Shaping a nanobody against an iron-sulfur protein

The target is an iron-sulfur protein from Planctomycetota, or possibly one domain of it: MLKKKFIKSKCVTCKQCMIECAVRHSSSRNLYDAFTENPKSQYRLQVSIRKDHPYMTVCQNCAKPKCMASCEYGAITKYEDGNVVIDTAKCVGCWECVSACPFGAITKNTELKYAFNCDDCKGFDTMACVEACKTGALVYV

The starting binder is a nanobody of 115 residues: QLQLVESGGGLVQAGGSMRLSCAASRNIENYGVGWHRQAPGKQRELVAKIAHKGTYYADSVKGRFTISRDNTKNTVYLQMNSLKVEDTAVYYCAALQNLPLALYWGQGTQVTVSS

Structure prediction before any mutation:
């Protein structure tokens, strides 16, 4: 299974990967509306600074997902392609999966009470975050 | 397009009961369906949500409101007991589709609780 790889030495913390992720996952698919539409779009990965270095937080599609084990509602499935998927329509927003993820990679929509993770841009030929990264810090290998 | 139509609202005395219905234009078994409310001058808030295998209730209504679903009628209900003046709002039904992610709203039904 190919995975996103973060090469922190090439990252300039521009956060375009986060912005384009949110735009890709918005209903409007444009920057003007993505963060003001309803429901407003949210990032599914985050770039932050740790110990003076950039750090990327994103779902690792774990082999034995702790988030799935914590979900009492059957909303989280590990698929044969290796992806971990949260079905937002089955989610009731108990946040157990958010607490269970050792990477902090699960995002809340508190207004509508559902959780979501990075879906590797399912349904697209490319990943928005990889395309947005012009320094080569974020690649899919 | 999924269409949602709320019904059952009206005027009720404090302490009374009322049942809201949300009729869907097609099967909603695989949707997360919620009731939201918006009081005058306030932001819309999620009151109750029913998913395939679970429910959520806001703290302000827990123990008084019950959400339920009849998939054979494509309808979601909100049973509201022990109503308070503070429950006065327009109540909206909303359905959340997972893939593609989409949120559908009804037009709302007014609930007025008088003291």
């Amino acid at each position: 299974m190919l995975k996103k790889k973060f090469i922190k030495s090439k990252c300039v913390t521009c956060k375009q990967c986060m912005i384009e992720c949110a735009v890709r996952h918005s209903s409007s698919r444009n920057l003007y509306d993505a963060f003001t539409e309803n429901p407003k779009s949210q990032y599914r990965l985050q770039v932050s600074i740790r110990k003076d270095h950039p750090y990327m937080t994103v779902c690792q599609n774990c082999a034995k997902p702790k988030c799935m084990a914590s979900c009492e509602y059957g909303a989280i499935t590990k698929y044969e392609d290796g992806n971990v998927v949260i079905d937002t329509a089955k989610c009731v927003g108990c946040w157990e999966c958010v607490s269970a993820c050792p990477f902090g990679a699960i995002t809340k929509n508190t207004e509508l009470k559902y959780a979501f993770n990075c879906d590797d841009c399912k349904g697209f030929d490319t990943m928005a975050c990889v395309e947005a990264c012009k320094t080569g810090a974020l690649v899919y290998v | 397009q999924l269409q949602l139509v709320e019904s059952g609202g009206g005027l009720v005395q404090a302490g009374g009961s009322m049942r809201l219905s949300c009729a869907a234009s097609r099967n909603i078994e695989n949707y997360g369906v919620g009731w939201h409310r918006q009081a005058p001058g306030k932001q819309r808030e999620l009151v109750a949500k029913i998913a395939h295998k679970g429910t959520y209730y806001a703290d302000s209504v827990k123990g008084r409101f019950t959400i339920s679903r009849d998939n054979t009628k494509n309808t979601v209900y909100l049973q509201m007991n022990s109503l308070k003046v503070e429950d006065t709002a327009v109540y909206y039904c909303a359905a959340l589709q997972n893939l593609p992610l989409a949120l559908y709203w009804g037009q709302g039904t007014q609930v007025t609780v008088s003291s």

The site consists largely of loops and short stretches of strand. From the binder's CDR2 loop, Lys49 hydrogen bonds to the target backbone at Cys91, Leu112 and Lys113. In CDR3, Leu96 rests against the target's Thr88 and Tyr114, Asn98 bonds to Thr88, and Leu103 meets Pro39 and Leu112. Numbering runs sequentially along each chain and follows no antibody scheme.

All structures and binding effects here are predicted by computer, and none has been measured. Each candidate is compared with the reference, the best design so far.

The first candidate, L96N in CDR3, scores about level with the starting design. Asn96 keeps the contact with the target's Tyr114 and trades Thr88 for Leu112, while the binder's Asn98 moves its hydrogen bonding from Thr88 to the backbone of Ile86. Gains and losses seem to cancel, and Leu96 stays.

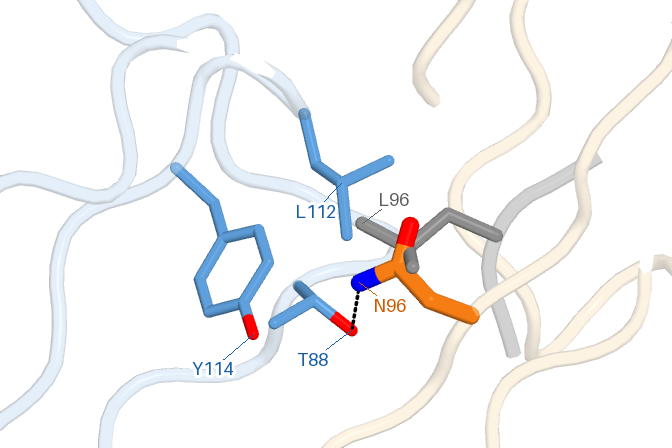
L96N beside Thr88, Leu112 and Tyr114, with the old side chain in gray, the new one in orange and target residues in blue. In every panel, a dashed line is a polar contact in that particular model; some don't hold up in repeat predictions, and the text doesn't count them.

With Y31F/H52E/L101F/L103P, predicted affinity is higher. The pose shifts, and in CDR3 Phe101 lies against the target's His25 and Arg44 and bonds through its backbone to Arg29, where leucine only grazed Thr88 and Tyr114. Pro103 contacts the target's Ser26 and Ser27. In CDR2, Glu52 turns a faint contact with the target's Lys90 into packing and forms a backbone hydrogen bond with Ala89, while Phe31 in CDR1 remains peripheral. No single replacement can take the credit, and all four enter the new reference.

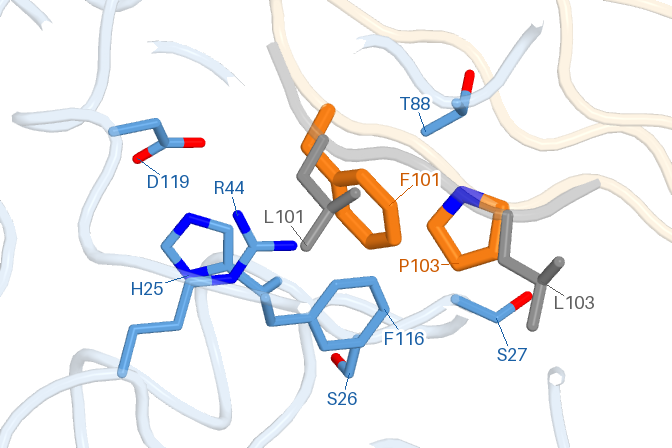
L101F and L103P near the target's His25, Ser26, Ser27 and Arg44, with the old binder laid onto the new pose.

G54L, in CDR2, scores below the reference. Glycine only brushed the target's Val92, and leucine reaches Tyr73, but the binder's Glu52 loses its backbone bond to Ala89 and Lys49 rearranges its hydrogen bonds. The added packing apparently fails to repay the disturbance.

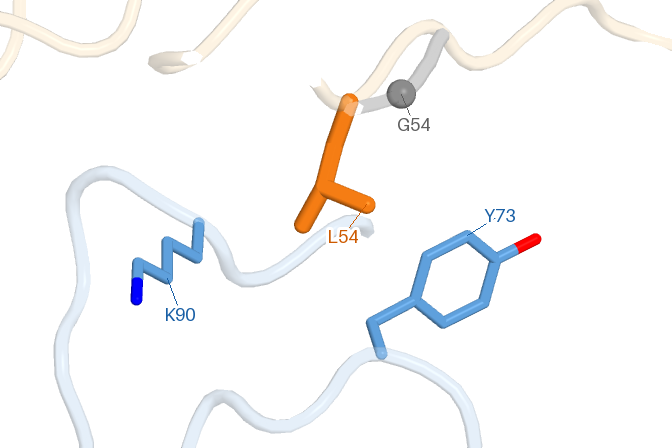
G54L with the target's Tyr73 and Lys90, the old binder overlaid on the new pose.

Predicted affinity is far lower for G32Q in CDR1. Gly32 bonds through its backbone to the target's Thr88. Glutamine bonds to the backbone of Thr88 and Cys91 and touches Ala89, yet the binder's Leu96 loses both its bond and its packing with Thr88. A side chain here may crowd a spot where the two chains need to sit close.

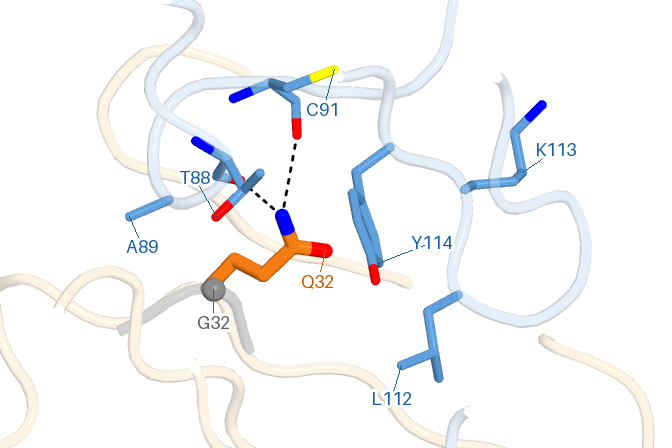
G32Q among the target's Thr88, Ala89 and Cys91, the old binder overlaid on the new pose.

N98L is inferior by the score. Like asparagine, leucine lies against the target's Asp87, and it adds a backbone bond to Thr88. However, the pose shifts, and the binder's Glu52 and Leu96 lose their backbone bonds to Ala89 and Thr88. A small polar side chain probably suits the neighborhood of an aspartate better.

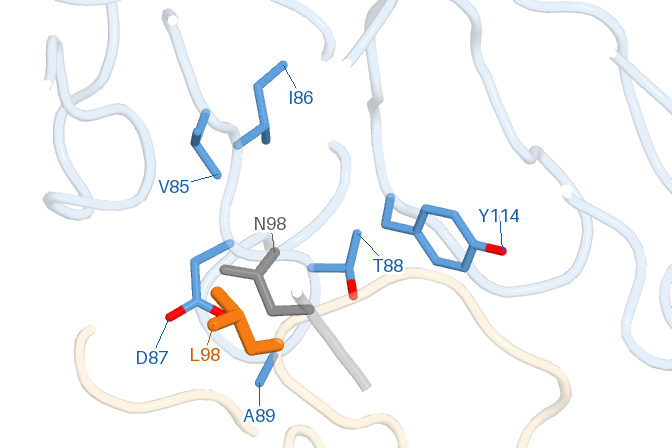
N98L beside the target's Ile86, Asp87 and Thr88.

E29Y/N30V/G32E/A102E scores far below the reference. Of the original residues, only Gly32 makes a firm contact, its bond to the target's Thr88. The candidate has no reliable modelled placement, so contacts cannot explain the drop, although G32Q makes position 32 a suspect.

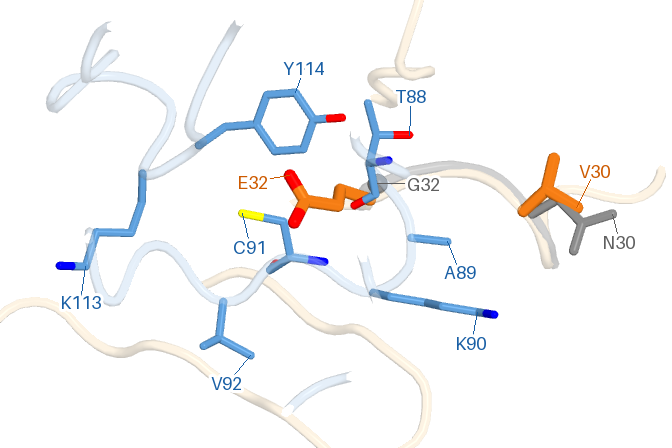
G32E and N30V near the target's Thr88, Ala89 and Tyr114, with the variant laid onto the earlier pose.

L96G also gives far lower predicted affinity. Leucine fits against the target's Thr88 and Leu112 and bonds to Thr88 through its backbone, whereas the glycine version finds no dependable pose. Since asparagine was tolerated in the starting design, the need may be for some side chain to fill the space or steady the loop.

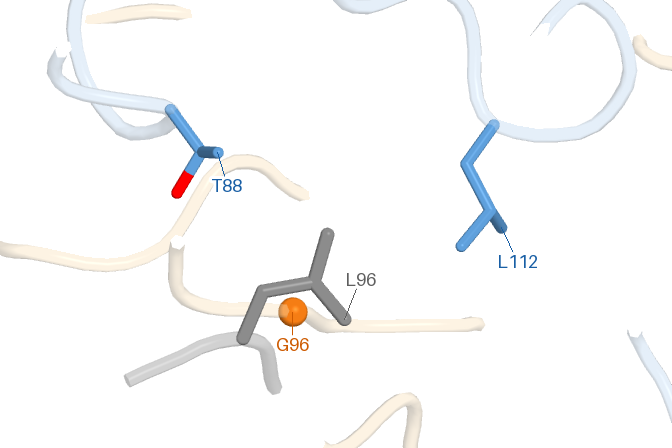
L96G with the target's Thr88 and Leu112.

By the score, E52R is far inferior. Arginine preserves the backbone bond to the target's Ala89 and the packing against Lys90, but it puts a positive charge beside that lysine, where glutamate offered a negative one. Repulsion is the likely cause.

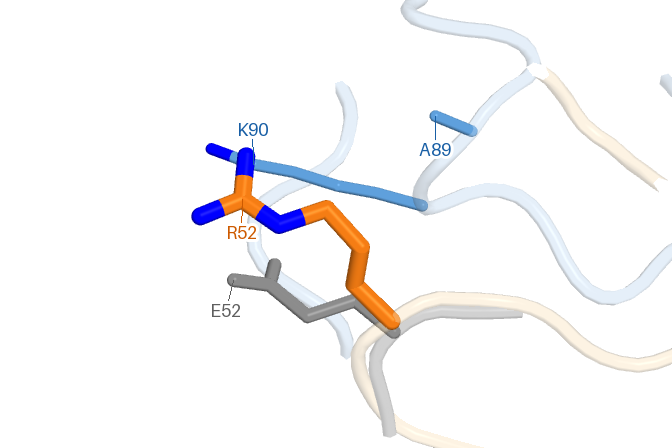
E52R next to the target's Ala89 and Lys90.

For G32E/L96V/L99D/P103Y, predicted affinity is much lower. All four original residues engage the target: Gly32 and Leu96 at Thr88, Leu99 at Val85 and Lys122, and Pro103 at Ser26 and Ser27. No trustworthy pose emerges, and the blame cannot be divided.

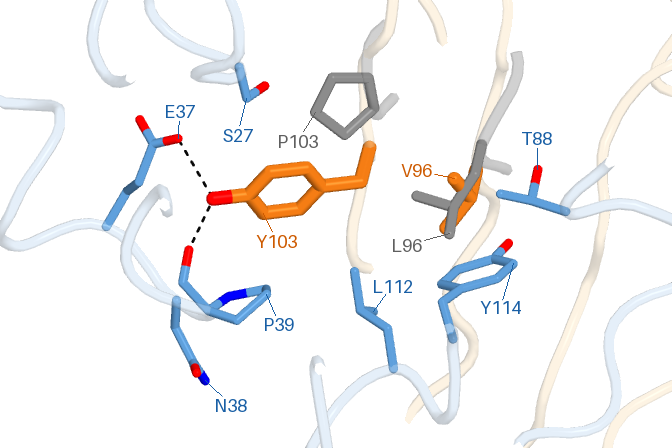
P103Y and L96V with the target's Ser27, Pro39, Thr88 and Leu112.

G32T/Y56A/F101V/P103T likewise scores far below the reference. Besides altering Gly32 and Pro103, it removes the aromatic rings that lie against the target's Lys113 (Tyr56) and against His25 and Arg44 (Phe101). Its placement is too uncertain to show which loss matters.

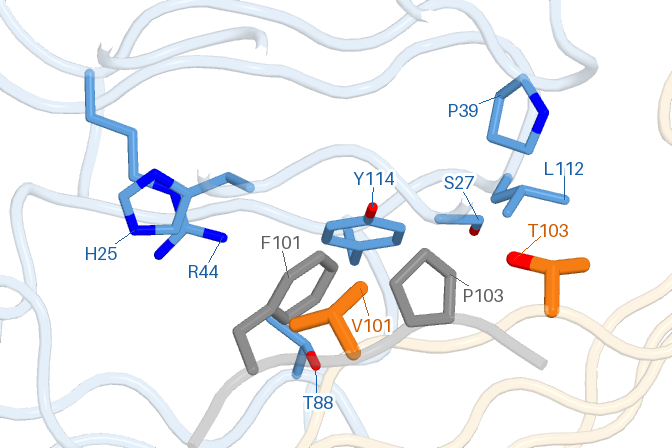
F101V and P103T near the target's His25, Ser27, Pro39 and Arg44.

P103L, which restores the starting residue, is superior by the score. Leucine gives up proline's contacts with the target's Ser26 and Ser27 and returns to Pro39 and Leu112, nonpolar partners that plausibly suit it well. Elsewhere, the binder's Lys49 gains packing against Val92 and Tyr114, and Asn98 bonds to the target's Arg44. The earlier group of four may thus have succeeded despite its proline. This candidate becomes the reference.

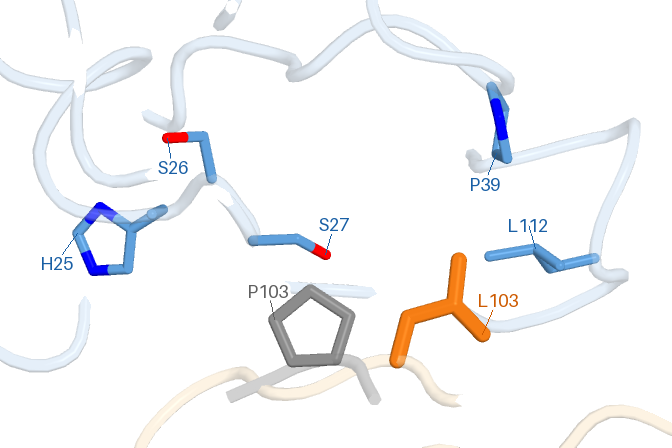
P103L with the target's Ser26, Ser27, Pro39 and Leu112.

I28V/G32A/E52R/F101R has far lower predicted affinity. Arg52 forfeits the salt bridge that Glu52 now makes with the target's Lys90. Arg101 abandons phenylalanine's packing against His25, Ser26, Ser27 and Phe116 and sits near the target's positive Arg44. Ala32 touches Ala89 in place of glycine's backbone bond to Tyr114, and position 28 has no steady contact either way. Charge mismatch probably contributes, though only E52R has been tested alone.

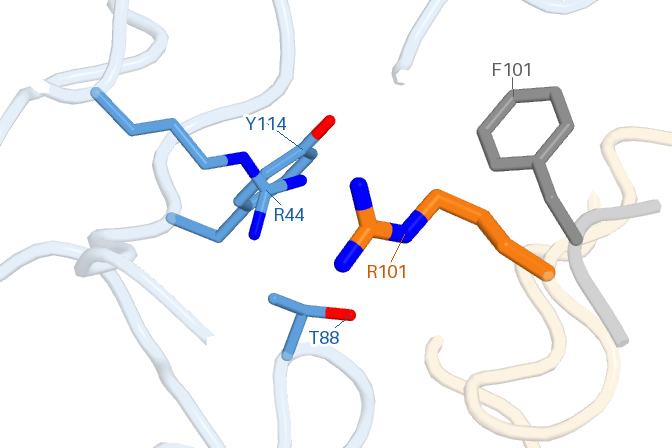
F101R with the target's Arg44, Thr88 and Tyr114, the old binder overlaid on the new pose.

F101I scores below the reference. Isoleucine contacts the target's Pro39, losing the ring's contacts around His25 and Phe116 and the backbone bond to Arg29. Being hydrophobic seems insufficient here, and a flat ring probably fits better than a branched chain.

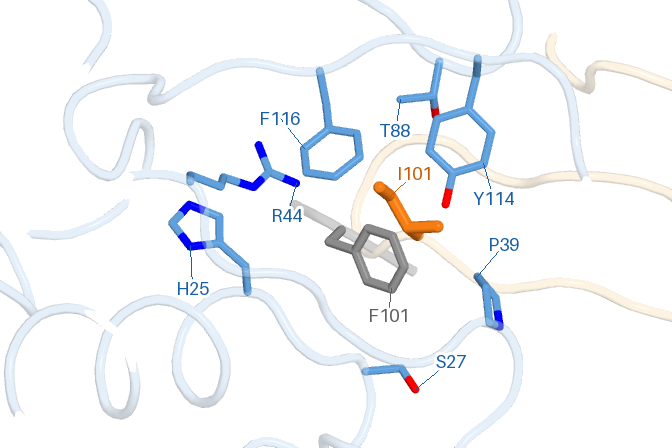
F101I among the target's His25, Pro39 and Phe116.

Predicted affinity is higher with F101Y. Tyrosine retains the packing against the target's His25, Ser26 and Phe116 and the backbone bond to Arg29, but no longer lies against Ser27. Its hydroxyl may suit these partly polar surroundings, although no new hydrogen bond appears to explain the gain. Tyr101 is carried into the reference.

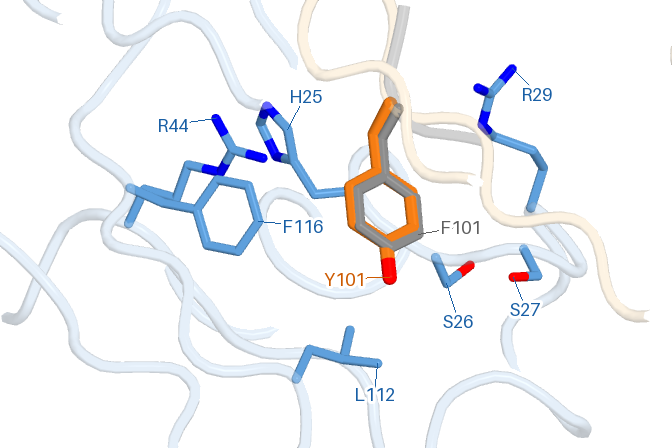
F101Y with the target's His25, Ser26, Arg29 and Phe116.

P100M is far inferior by the score. Proline rests against the target's Phe124, while methionine finds no lasting contact, and the binder's Gly32 loses its bond to Tyr114. Proline's rigid ring may help hold CDR3 in shape.

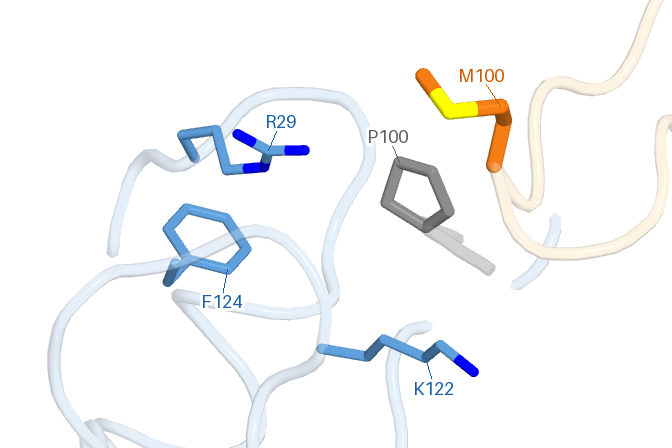
P100M near the target's Arg29, Lys122 and Phe124.

A51P/Q97E/Y101R/A102T scores far below the reference. It replaces Ala51, which sits against the target's Lys90, and removes the Tyr101 ring, while Gln97 and Ala102 had little contact to lose. Without a credible pose, the cause remains open.

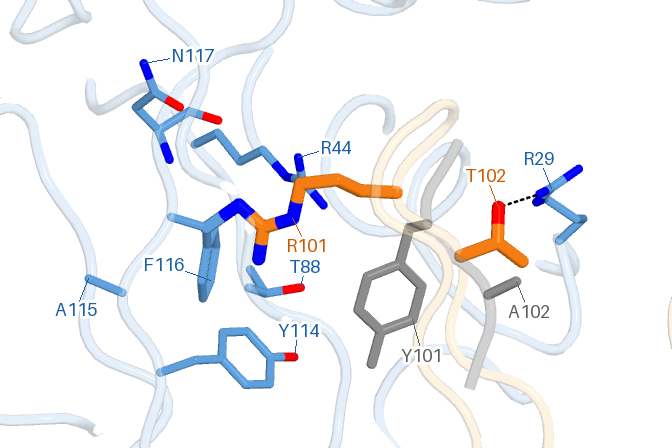
Y101R and A102T with the target's Arg29, Arg44 and Phe116.

The best design overall is the F101Y candidate, which differs from the start by Y31F/H52E/L101Y. Its predicted affinity is far higher than the starting design's, and its interface is modelled with confidence.

Its sequence is: QLQLVESGGGLVQAGGSMRLSCAASRNIENFGVGWHRQAPGKQRELVAKIAEKGTYYADSVKGRFTISRDNTKNTVYLQMNSLKVEDTAVYYCAALQNLPYALYWGQGTQVTVSS

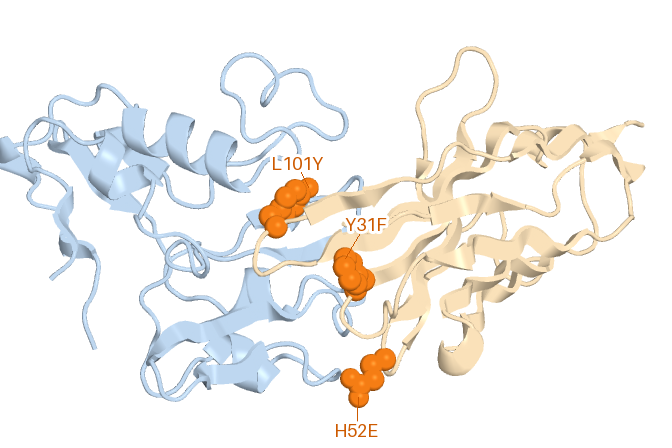
The whole final complex, with the target in pale blue, the binder in pale orange and the side chains of Y31F/H52E/L101Y as orange spheres.

Against this target, the predictions favor a CDR3 with an aromatic ring at position 101, preferably tyrosine, lying against the target's His25, Ser26 and Phe116. Around it they favor Pro100 against the target's Phe124, leucine over proline at 103 against Pro39, and a polar Asn98 bonding to the target's Arg44 and Ile86. Leu96 fills the space by Thr88 and Tyr114, and Leu99 meets Val85, Asp119 and Lys122, though it is never varied alone.

Outside CDR3, the predictions favor glycine at 32 and 54, and glutamate at 52 facing the target's Lys90. The binder's Lys49 and Tyr56 hold the area around the target's Lys113, while the value of Phe31 is unresolved. The computed results argue against a positive charge at 52 and probably at 101, a side chain at 32, stripping the side chain from 96, and extra hydrophobic bulk that costs backbone hydrogen bonds with the target's Thr88 and Ala89.